The target is a helix-turn-helix transcriptional regulator from Enterobacterales.

Target sequence: MTAYELRLWRCGMGWTQERASEELGVSFPTYKRMELKRNGKLPATIPLTVEYATTTLTLKAMLQGFHQMNKAQVLIQLQQILSGDRNDT

Starting nanobody binder, numbered sequentially along the chain: EVQLVESGGGLVQPGGSLRLSCAASGFTSNFNYSSWVRQAPGKGLEWVATISDRSGLTRYVDSVKGRFTISRDNAKKSLYLQMNSLRAEDTAVYYCAKSFYYPYTGNFAYRGQGTLVTVSS

Predicted starting complex, target first:
């Protein structure tokens, strides 16, 4: 997960950086550093624990609307949400 | 269930412009993202652009950056793709789609029937 992907996730949730830090259980300054485009010689790396937390928070939000979906639609959405971690080798 | 209807496709010359529209109807859902995907003849689905429904943050595939603009009108439940400087490689059926997680690969559960864009001299 890149810093821009984390920002894209937060913006999808409709949250401020402060709200996102509270939901992720990290300090606000720590969250702000994670969204920075560059963080040294290599691209900033978001901790795998944070990436899994974004997946969990997305699943919780989907459950609020899941009654409006049929079984096939739910399965496709679960596949899309959970397939994001196969790039973590 | 949400229904998505794409429109605005057609035949256009290289360098031309088109504006695609997507009308959403049916039940309201907690989707986080609206996207355009395309399928060129004989190829798989390619992600083109995404907008976050709540905040308007956009992302584009590199091949369309600076030429395409995704936008939305939440009051009209509409999604748009302004396509400028069209090239032959942009020829495809374009679909709008909705999702809960930001797209990087994979299937899109809620998409319309598509609208054909042909870029040909």
């Amino acid at each position: 997960m890149t810093a821009y992907e984390l920002r894209l996730w937060r913006c999808g949730m409709g949250w401020t950086q402060e709200r996102a830090s509270e939901e992720l259980g990290v300090s606000f300054p720590t969250y702000k550093r994670m969204e920075l485009k560059r963080n040294g010689k290599l691209p900033a790396t978001i901790p795998l624990t944070v990436e899994y937390a974004t997946t969990t928070l997305t699943l919780k939000a989907m459950l609020q609307g899941f009654h409006q979906m049929n079984k096939a639609q739910v399965l496709i959405q679960l596949q899309q949400i959970l397939s994001g971690d196969r790039n973590d080798t | 269930e949400v229904q998505l209807v794409e429109s605005g496709g057609g035949l256009v010359q290289p360098g031309g412009s088109l504006r695609l529209s997507c009308a959403a109807s049916g039940f309201t859902s907690n989707f986080n993202y609206s996207s355009w995907v395309r399928q060129a003849p004989g190829k798989g689905l390619e992600w083109v652009a995404t907008i976050s429904d709540r905040s308007g943050l956009t992302r584009y595939v590199d091949s369309v950056k600076g030429r395409f603009t995704i936008s939305r009108d939440n009051a009209k439940k509409s999604l748009y793709l302004q396509m400028n400087s069209l090239r032959a490689e942009d020829t495809a059926v374009y679909y709008c789609a909705k999702s809960f997680y930001y797209p990087y690969t994979g299937n899109f559960a809620y998409r319309g029937q598509g609208t054909l864009v042909t870029v040909s001299s």

All structures and binding effects here come from computation, not from measurement.

What happens when the binder takes four replacements: Tyr33 to Phe, Tyr101 to Asp, Tyr102 to Pro and Asn107 to Asp? In the CDR1 loop, Tyr33 hydrogen-bonds to the backbone of target Leu8 and Trp9. In CDR3, Tyr101 and Tyr102 both lie against target Trp9, while Asn107 makes only glancing contact.

Result: The mutant ranks worse than the start, which remains the baseline. It has no reliable bound model, but stripping two aromatic rings and a hydrogen-bonding hydroxyl from around one target helix is a plausible cause.

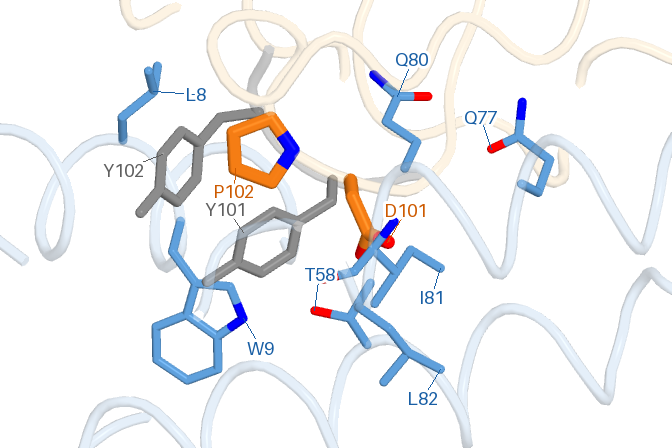
Tyr101 to Asp and Tyr102 to Pro are overlaid on the earlier pose near target Leu8, Trp9 and Ile81, with old side chains gray, new ones orange and target residues blue. Here and below, any dashes link polar atoms that lie close in one sampled model; a bond that most other predictions lack is treated as absent in the text.

How does Phe31 to Tyr fare alone? This CDR1 ring only grazes target Gln77.

Result: The predicted effect is negative. The binder's placement becomes uncertain, and the contacts do not explain the cost of one added hydroxyl.

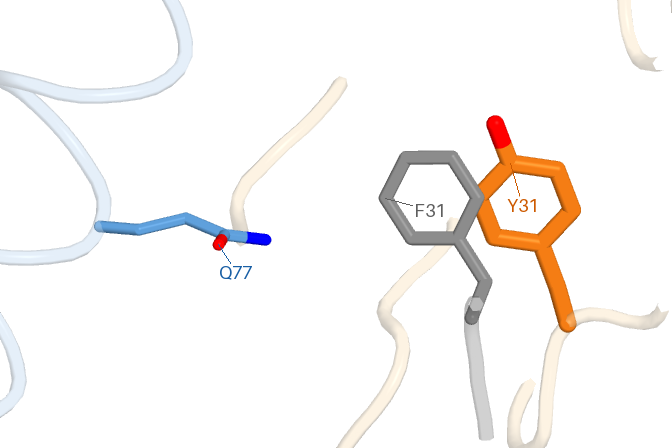
Phe31 to Tyr is shown beside target Gln77.

What follows from Phe100 to Pro, Pro103 to Thr and Ala109 to Leu in CDR3? Phe100 rests against target Met62, Met69 and Gln77, and its backbone hydrogen-bonds to that glutamine. The other two scarcely reach the target.

Result: This combination is predicted to be harmful, and no dependable pose emerges. Proline has neither an aromatic ring nor a backbone NH, so it may undo both roles of Phe100, though its partners could contribute.

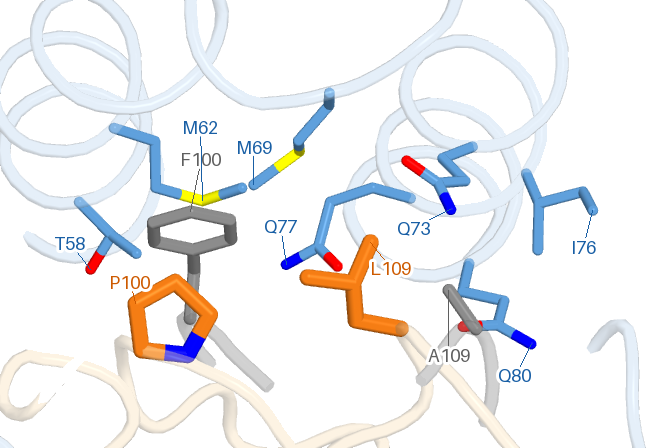
Ala109 to Leu and Phe100 to Pro appear with target Met62, Met69, Ile76 and Gln77.

Where does a mutant with Ser29 to Phe, Asn30 to Ser and Ser52 to Val rank? In CDR1, Ser29 brushes target Gln68 and Asn30 brushes target Gln64 and Gly65. In CDR2, Ser52 sits against target Cys11.

Result: It ranks better and becomes the baseline. Phe29 covers target Gly65, Gln68 and Met69, Ser30 has no lasting contact, and Val52 adds target Leu8, although binder Arg54 and Ser55 lose some packing. The new aromatic contact may drive the gain, but this mutant cannot separate the three replacements.

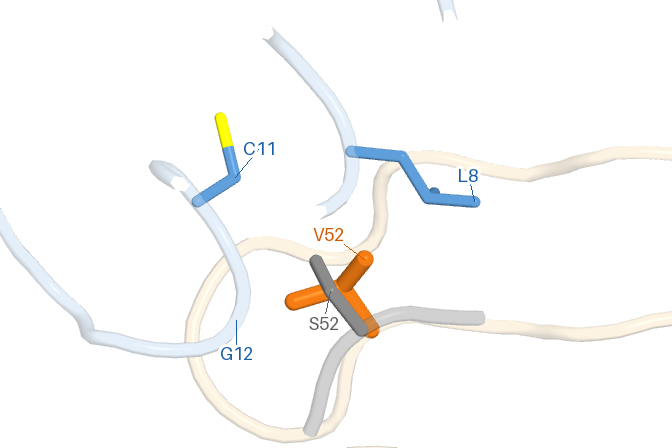
Ser52 to Val is shown near target Leu8, Cys11 and Gly12.

What about Phe29 to Pro, Ser55 to Thr, Phe100 to Tyr and Tyr104 to Phe? Both original phenylalanines touch target Met69, Ser55 skims target Cys11, and Tyr104 hydrogen-bonds to the backbone of target Gly84 and Asp85.

Result: The mutant ranks worse and cannot be placed reliably. Losing the ring at 29 or the hydroxyl at 104 could be responsible.

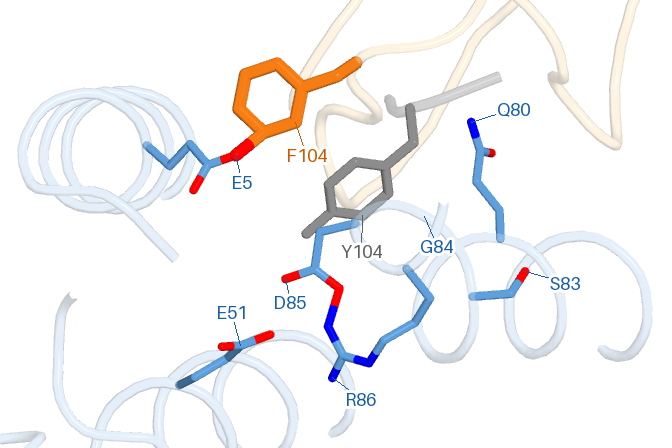
Tyr104 to Phe appears beside target Gly84, Asp85 and Arg86.

How does Phe31 to Tyr behave on the present baseline, where Phe31 has no persistent contact with the target?

Result: Again the replacement is predicted to be harmful. With no trustworthy pose, the reason stays unclear.

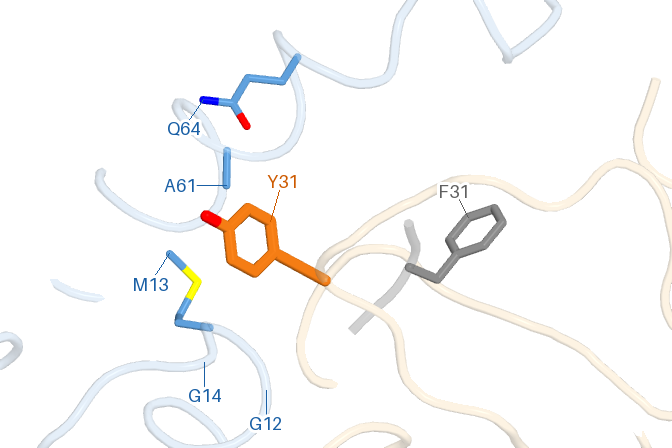
Phe31 to Tyr is shown with target Gly12, Met13, Ala61 and Gln64.

What is the effect of Phe27 to Leu, Ser55 to Asp and Tyr102 to Arg? Phe27 now has no stable target contact and Ser55 lightly touches target Cys11, while Tyr102 nestles among target Met1, Glu5, Leu8 and Trp9.

Result: The predicted effect is negative, with no well-defined complex. Arginine may be a poor substitute for a ring among largely nonpolar neighbours, although the replacements are not separated here.

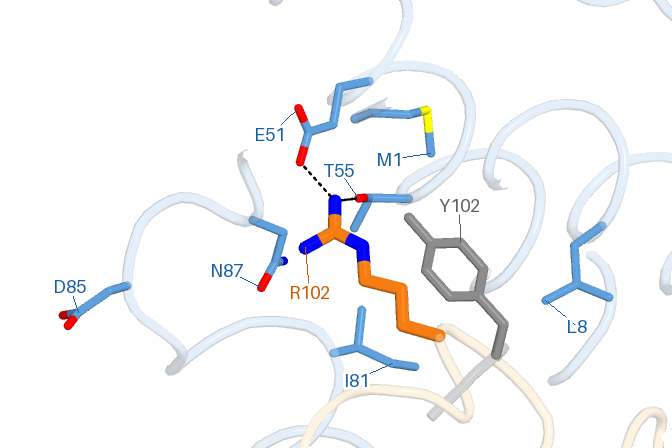
Tyr102 to Arg appears with target Met1, Leu8 and Glu51.

What does Tyr104 to Arg do? This CDR3 tyrosine lies along target Gly84, Asp85 and Arg86, hydrogen-bonding to the backbone of the first two.

Result: The mutant ranks far better and is carried forward. Arg104 forms a salt bridge with target Glu51 and a hydrogen bond to the backbone of target Ile81, while binder Tyr110 gains contact with target Gln77. A long, positive side chain probably suits a site offering both a carboxylate and backbone carbonyls.

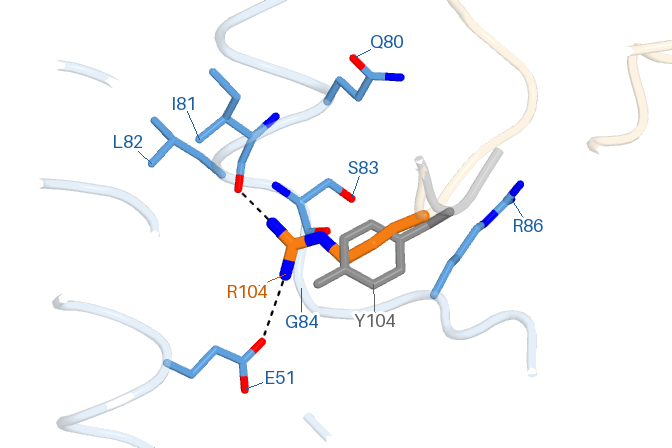
Tyr104 to Arg is shown among target Glu51, Gln80, Ile81 and Gly84.

What happens with Phe29 to Ser, which restores the starting residue? In this baseline the ring leans on target Gly65 and Gln68.

Result: The reversal ranks worse. Ser29 holds no contact, and binder Thr28 loses its hydrogen bond to target Gln68, suggesting that the ring both supplies packing and steadies its neighbour.

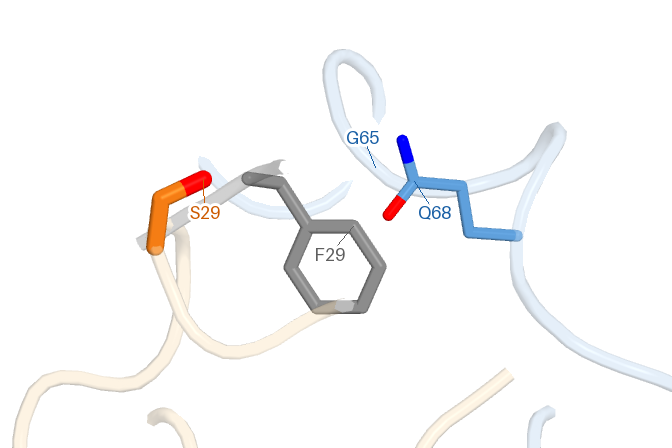
Phe29 to Ser appears next to target Gly65 and Gln68.

How do Asn32 to Tyr, Leu57 to Tyr and Gly106 to Arg fare together? Asn32 touches target Gly12, Leu57 in CDR2 fits against target Tyr4, Arg7, Leu8 and Cys11, and Gly106 has no regular partner.

Result: The predicted effect is strongly negative. Tyr32 makes only faint contacts and Arg106 no lasting ones. Tyr57 loses target Tyr4, as does the backbone hydrogen bond from binder Thr58. Although binder Arg54 gains contacts, the bulkier ring at 57 may fit this helix face less well than leucine.

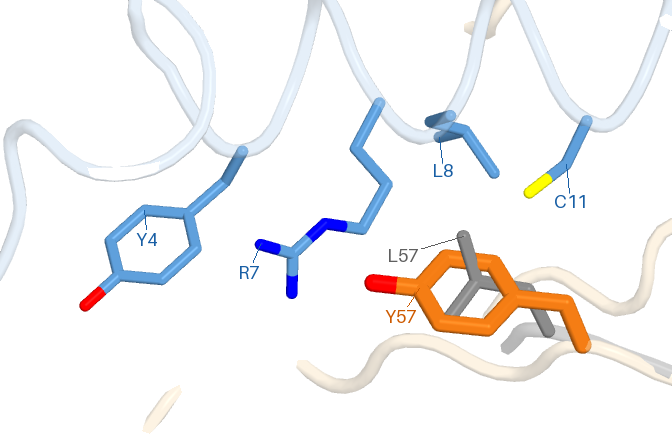
Leu57 to Tyr is shown against target Tyr4, Arg7, Leu8 and Cys11.

What comes of Arg54 to Lys, Leu57 to Trp, Ser99 to Met and Tyr102 to Asn? Arg54 hydrogen-bonds to the backbone of target Gly12, Leu57 and Tyr102 both press on target Leu8 and its neighbours, and Ser99 just reaches target Gln80.

Result: The set is predicted to be very harmful and gives no convincing pose. Three replacements alter contacts with the same helix, which may explain the size of the loss.

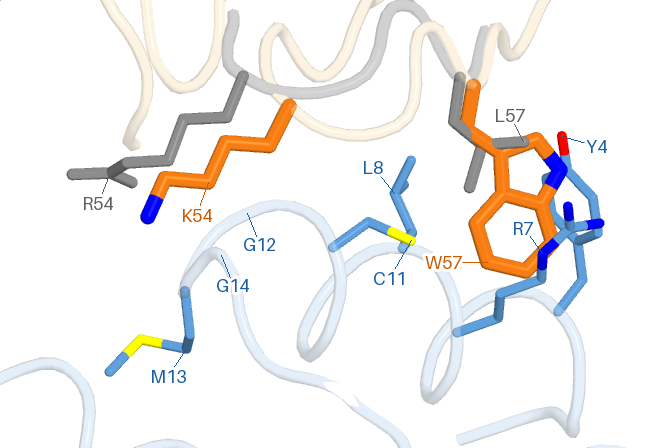
Leu57 to Trp and Arg54 to Lys are overlaid on the earlier pose near target Tyr4, Leu8, Cys11 and Gly12.

Which way does Val52 to Ser move the design? The valine touches target Leu8 and Cys11, and serine is the starting residue.

Result: The predicted effect is positive, so Ser52 enters the baseline. It touches only target Cys11, but binder Arg54 regains target Gly14, and binder Ser55 recovers its packing and its hydrogen bond to the Cys11 backbone. The smaller residue seems to let CDR2 settle, so valine was probably a passenger in the earlier gain.

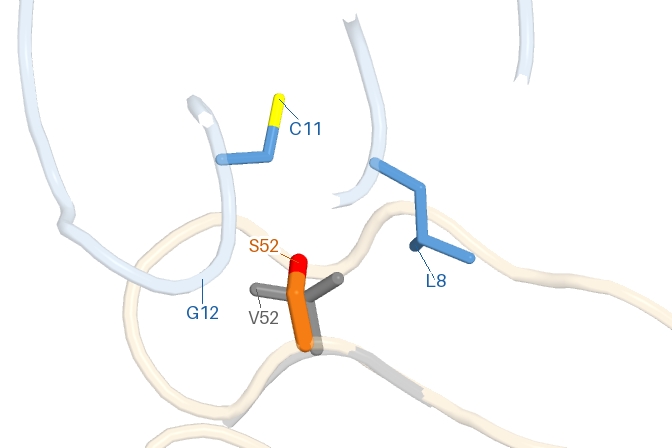
Val52 to Ser appears with target Leu8, Cys11 and Gly12.

With Ser52 restored, what does Phe29 to Ser do? The ring now contacts target Gly65, Gln68 and Met69.

Result: This mutant ranks far worse. Ser29 keeps none of those contacts, and the backbone of binder Thr28 loses its hydrogen bond to target Gln68. Two separate reversals now support the value of phenylalanine here.

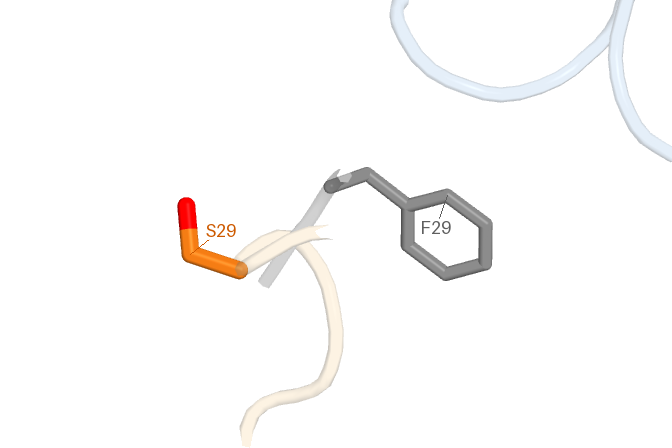
Phe29 to Ser is shown with the old binder overlaid on the new pose and no target residue close enough to draw.

What about Gly26 to Ser, Thr28 to Asn, Phe29 to Tyr and Arg59 to Tyr? The first three meet target Gln68, through a light touch, hydrogen bonds and packing respectively. Arg59 in CDR2 touches target Leu8 and forms a salt bridge with target Glu5.

Result: Together they are predicted to be very harmful. Ser26 and Tyr29 have no stable contacts, Asn28 only skims target Gln68, and Tyr59 meets target Tyr4 and Leu8 without the salt bridge. These losses apparently outweigh new hydrogen bonds from the CDR3 backbone to target Gln77.

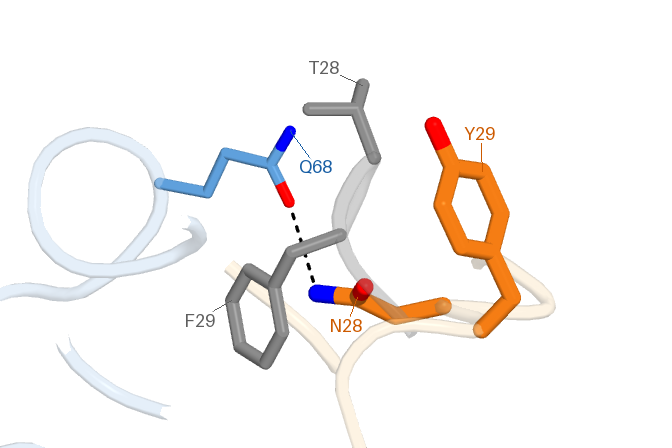
Phe29 to Tyr and Thr28 to Asn appear near target Gln68, with the old binder overlaid on the new pose.

How does Arg54 to Leu compare with the baseline? The arginine lies against target Gly14 and hydrogen-bonds to the backbone of target Gly12.

Result: It ranks worse. Leu54 still touches target Gly14, but its side chain cannot donate a hydrogen bond, which is the likely cost.

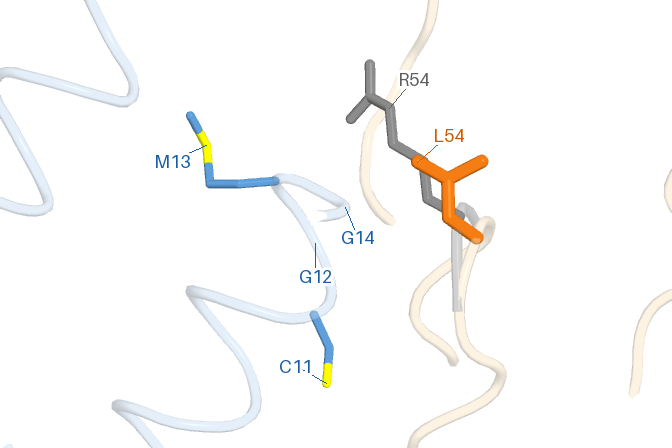
Arg54 to Leu is shown beside target Cys11, Gly12, Met13 and Gly14.

What is the combined effect of Ser30 to Asn, Phe31 to Tyr, Thr105 to Ser and Phe108 to Leu? Neither CDR1 residue has a lasting contact. Thr105 rests on target Asp85, and Phe108 grazes target Ile76 and Gln80.

Result: The combination is predicted to be helpful, and all four are kept. Tyr31 hydrogen-bonds to target Gln73 and lies against target Gln77, while the other three make little or no contact. Binder Ser99 and Phe100 gain packing with target Gln80 and Ile81 respectively, though a few contacts elsewhere lapse. Since Tyr31 alone ranked worse twice, any benefit from it probably depends on its companions or the changed baseline.

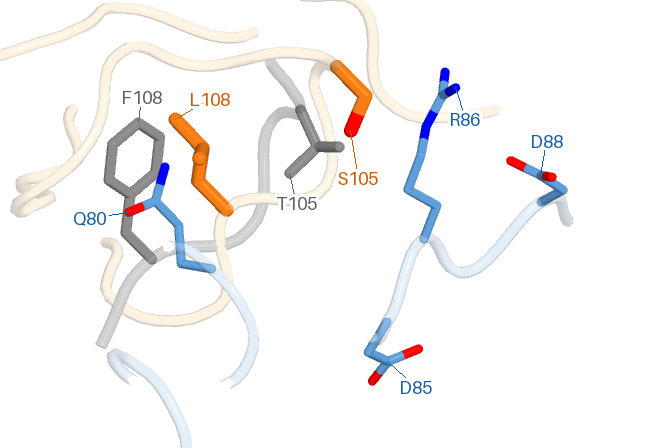
Thr105 to Ser and Phe108 to Leu appear with target Gln80, Asp85, Arg86 and Asp88.

What does Tyr101 to Arg do? This ring sits among target Trp9, Thr54, Thr55, Thr58 and Ile81, hydrogen-bonding to Thr54.

Result: The predicted effect is strongly negative. Arg101 bonds instead to the backbone of target Gln80 and Gly84, leaving the tryptophan and threonines, and binder Tyr31 and Tyr33 each lose a hydrogen bond. Tyrosine appears to fill a space between helices that arginine does not.

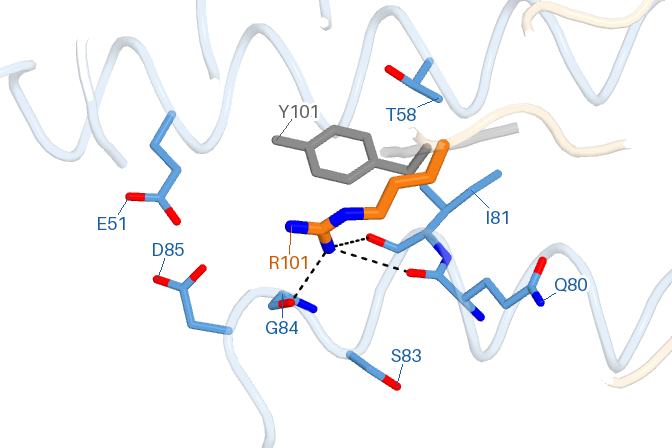
Tyr101 to Arg is shown among target Thr58, Gln80, Ile81 and Gly84.

How does Tyr102 to Arg fare by itself? The tyrosine contacts target Met1, Glu5, Leu8 and Trp9.

Result: The mutant ranks far worse, with no reliable pose. Although target Glu5 offers an opposite charge, this site probably needs the ring's broad packing surface, consistent with the poorer mutants carrying proline or asparagine here.

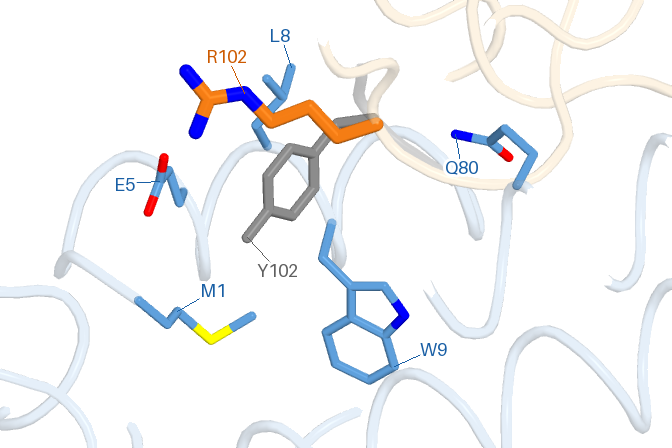
Tyr102 to Arg is overlaid on the earlier pose beside target Met1, Glu5, Leu8 and Trp9.

What follows from Phe27 to Tyr, Ser99 to Gly, Phe100 to Lys and Tyr110 to Val? Phe27 has no regular partner, Ser99 touches target Gln80, and Tyr110 touches target Gln73. Phe100 lies among target Met62, Met69, Gln77 and Ile81.

Result: These replacements are predicted to be very harmful, and the binder adopts a different pose. Lys100 pairs with target Glu51, Val110 moves to target Tyr4, and Tyr27 and Gly99 make little or no contact. Removing the ring from its hydrophobic patch may release the original arrangement, and a new salt bridge does not make up for it.

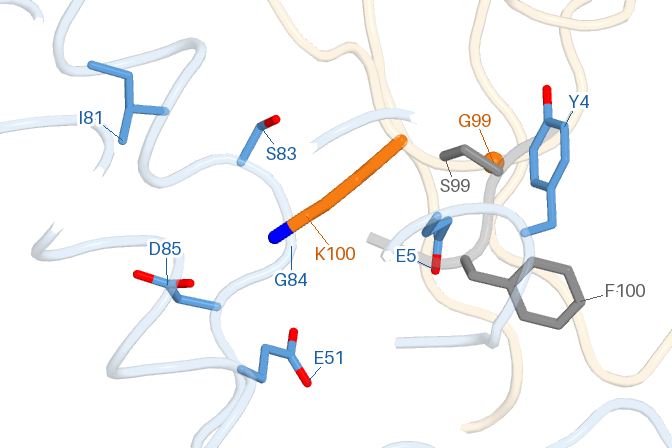
Phe100 to Lys and Ser99 to Gly appear near target Tyr4, Glu5 and Glu51, with the old binder overlaid on the new pose.

The best design overall differs from the start by Ser29 to Phe, Phe31 to Tyr, Tyr104 to Arg, Thr105 to Ser and Phe108 to Leu. It ranks far better than the start, and its interface is predicted with confidence.

Final sequence: EVQLVESGGGLVQPGGSLRLSCAASGFTFNYNYSSWVRQAPGKGLEWVATISDRSGLTRYVDSVKGRFTISRDNAKKSLYLQMNSLRAEDTAVYYCAKSFYYPRSGNLAYRGQGTLVTVSS

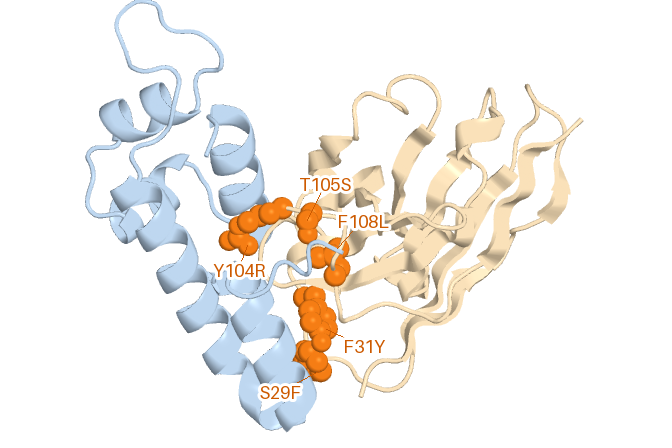
The whole final complex shows the target in pale blue and the binder in pale orange, with side chains that differ from the start as orange spheres.

Against this target, the predictions favor an aromatic core in CDR3: Phe100 against target Met62 and Met69, Tyr101 between target Trp9 and Thr54, and Tyr102 against target Leu8 and Trp9. They also favor phenylalanine at binder position 29 and arginine at 104. That arginine reaches target Glu51 when introduced, but in the final model it bonds only to the backbone of target Gln80 and Ile81, so hydrogen-bond donation may matter as much as charge.

Along the target helix from Tyr4 to Gly12, the favored binder has a small Ser52 and a hydrogen-bonding Arg54. It also keeps Tyr33, Leu57 and Arg59, though these were replaced only in groups, and Tyr31 is favored only in combination. The predictions argue against trading the core rings for charged residues or proline, shrinking position 29 to serine, or adding bulk in CDR2 at the expense of neighbouring hydrogen bonds.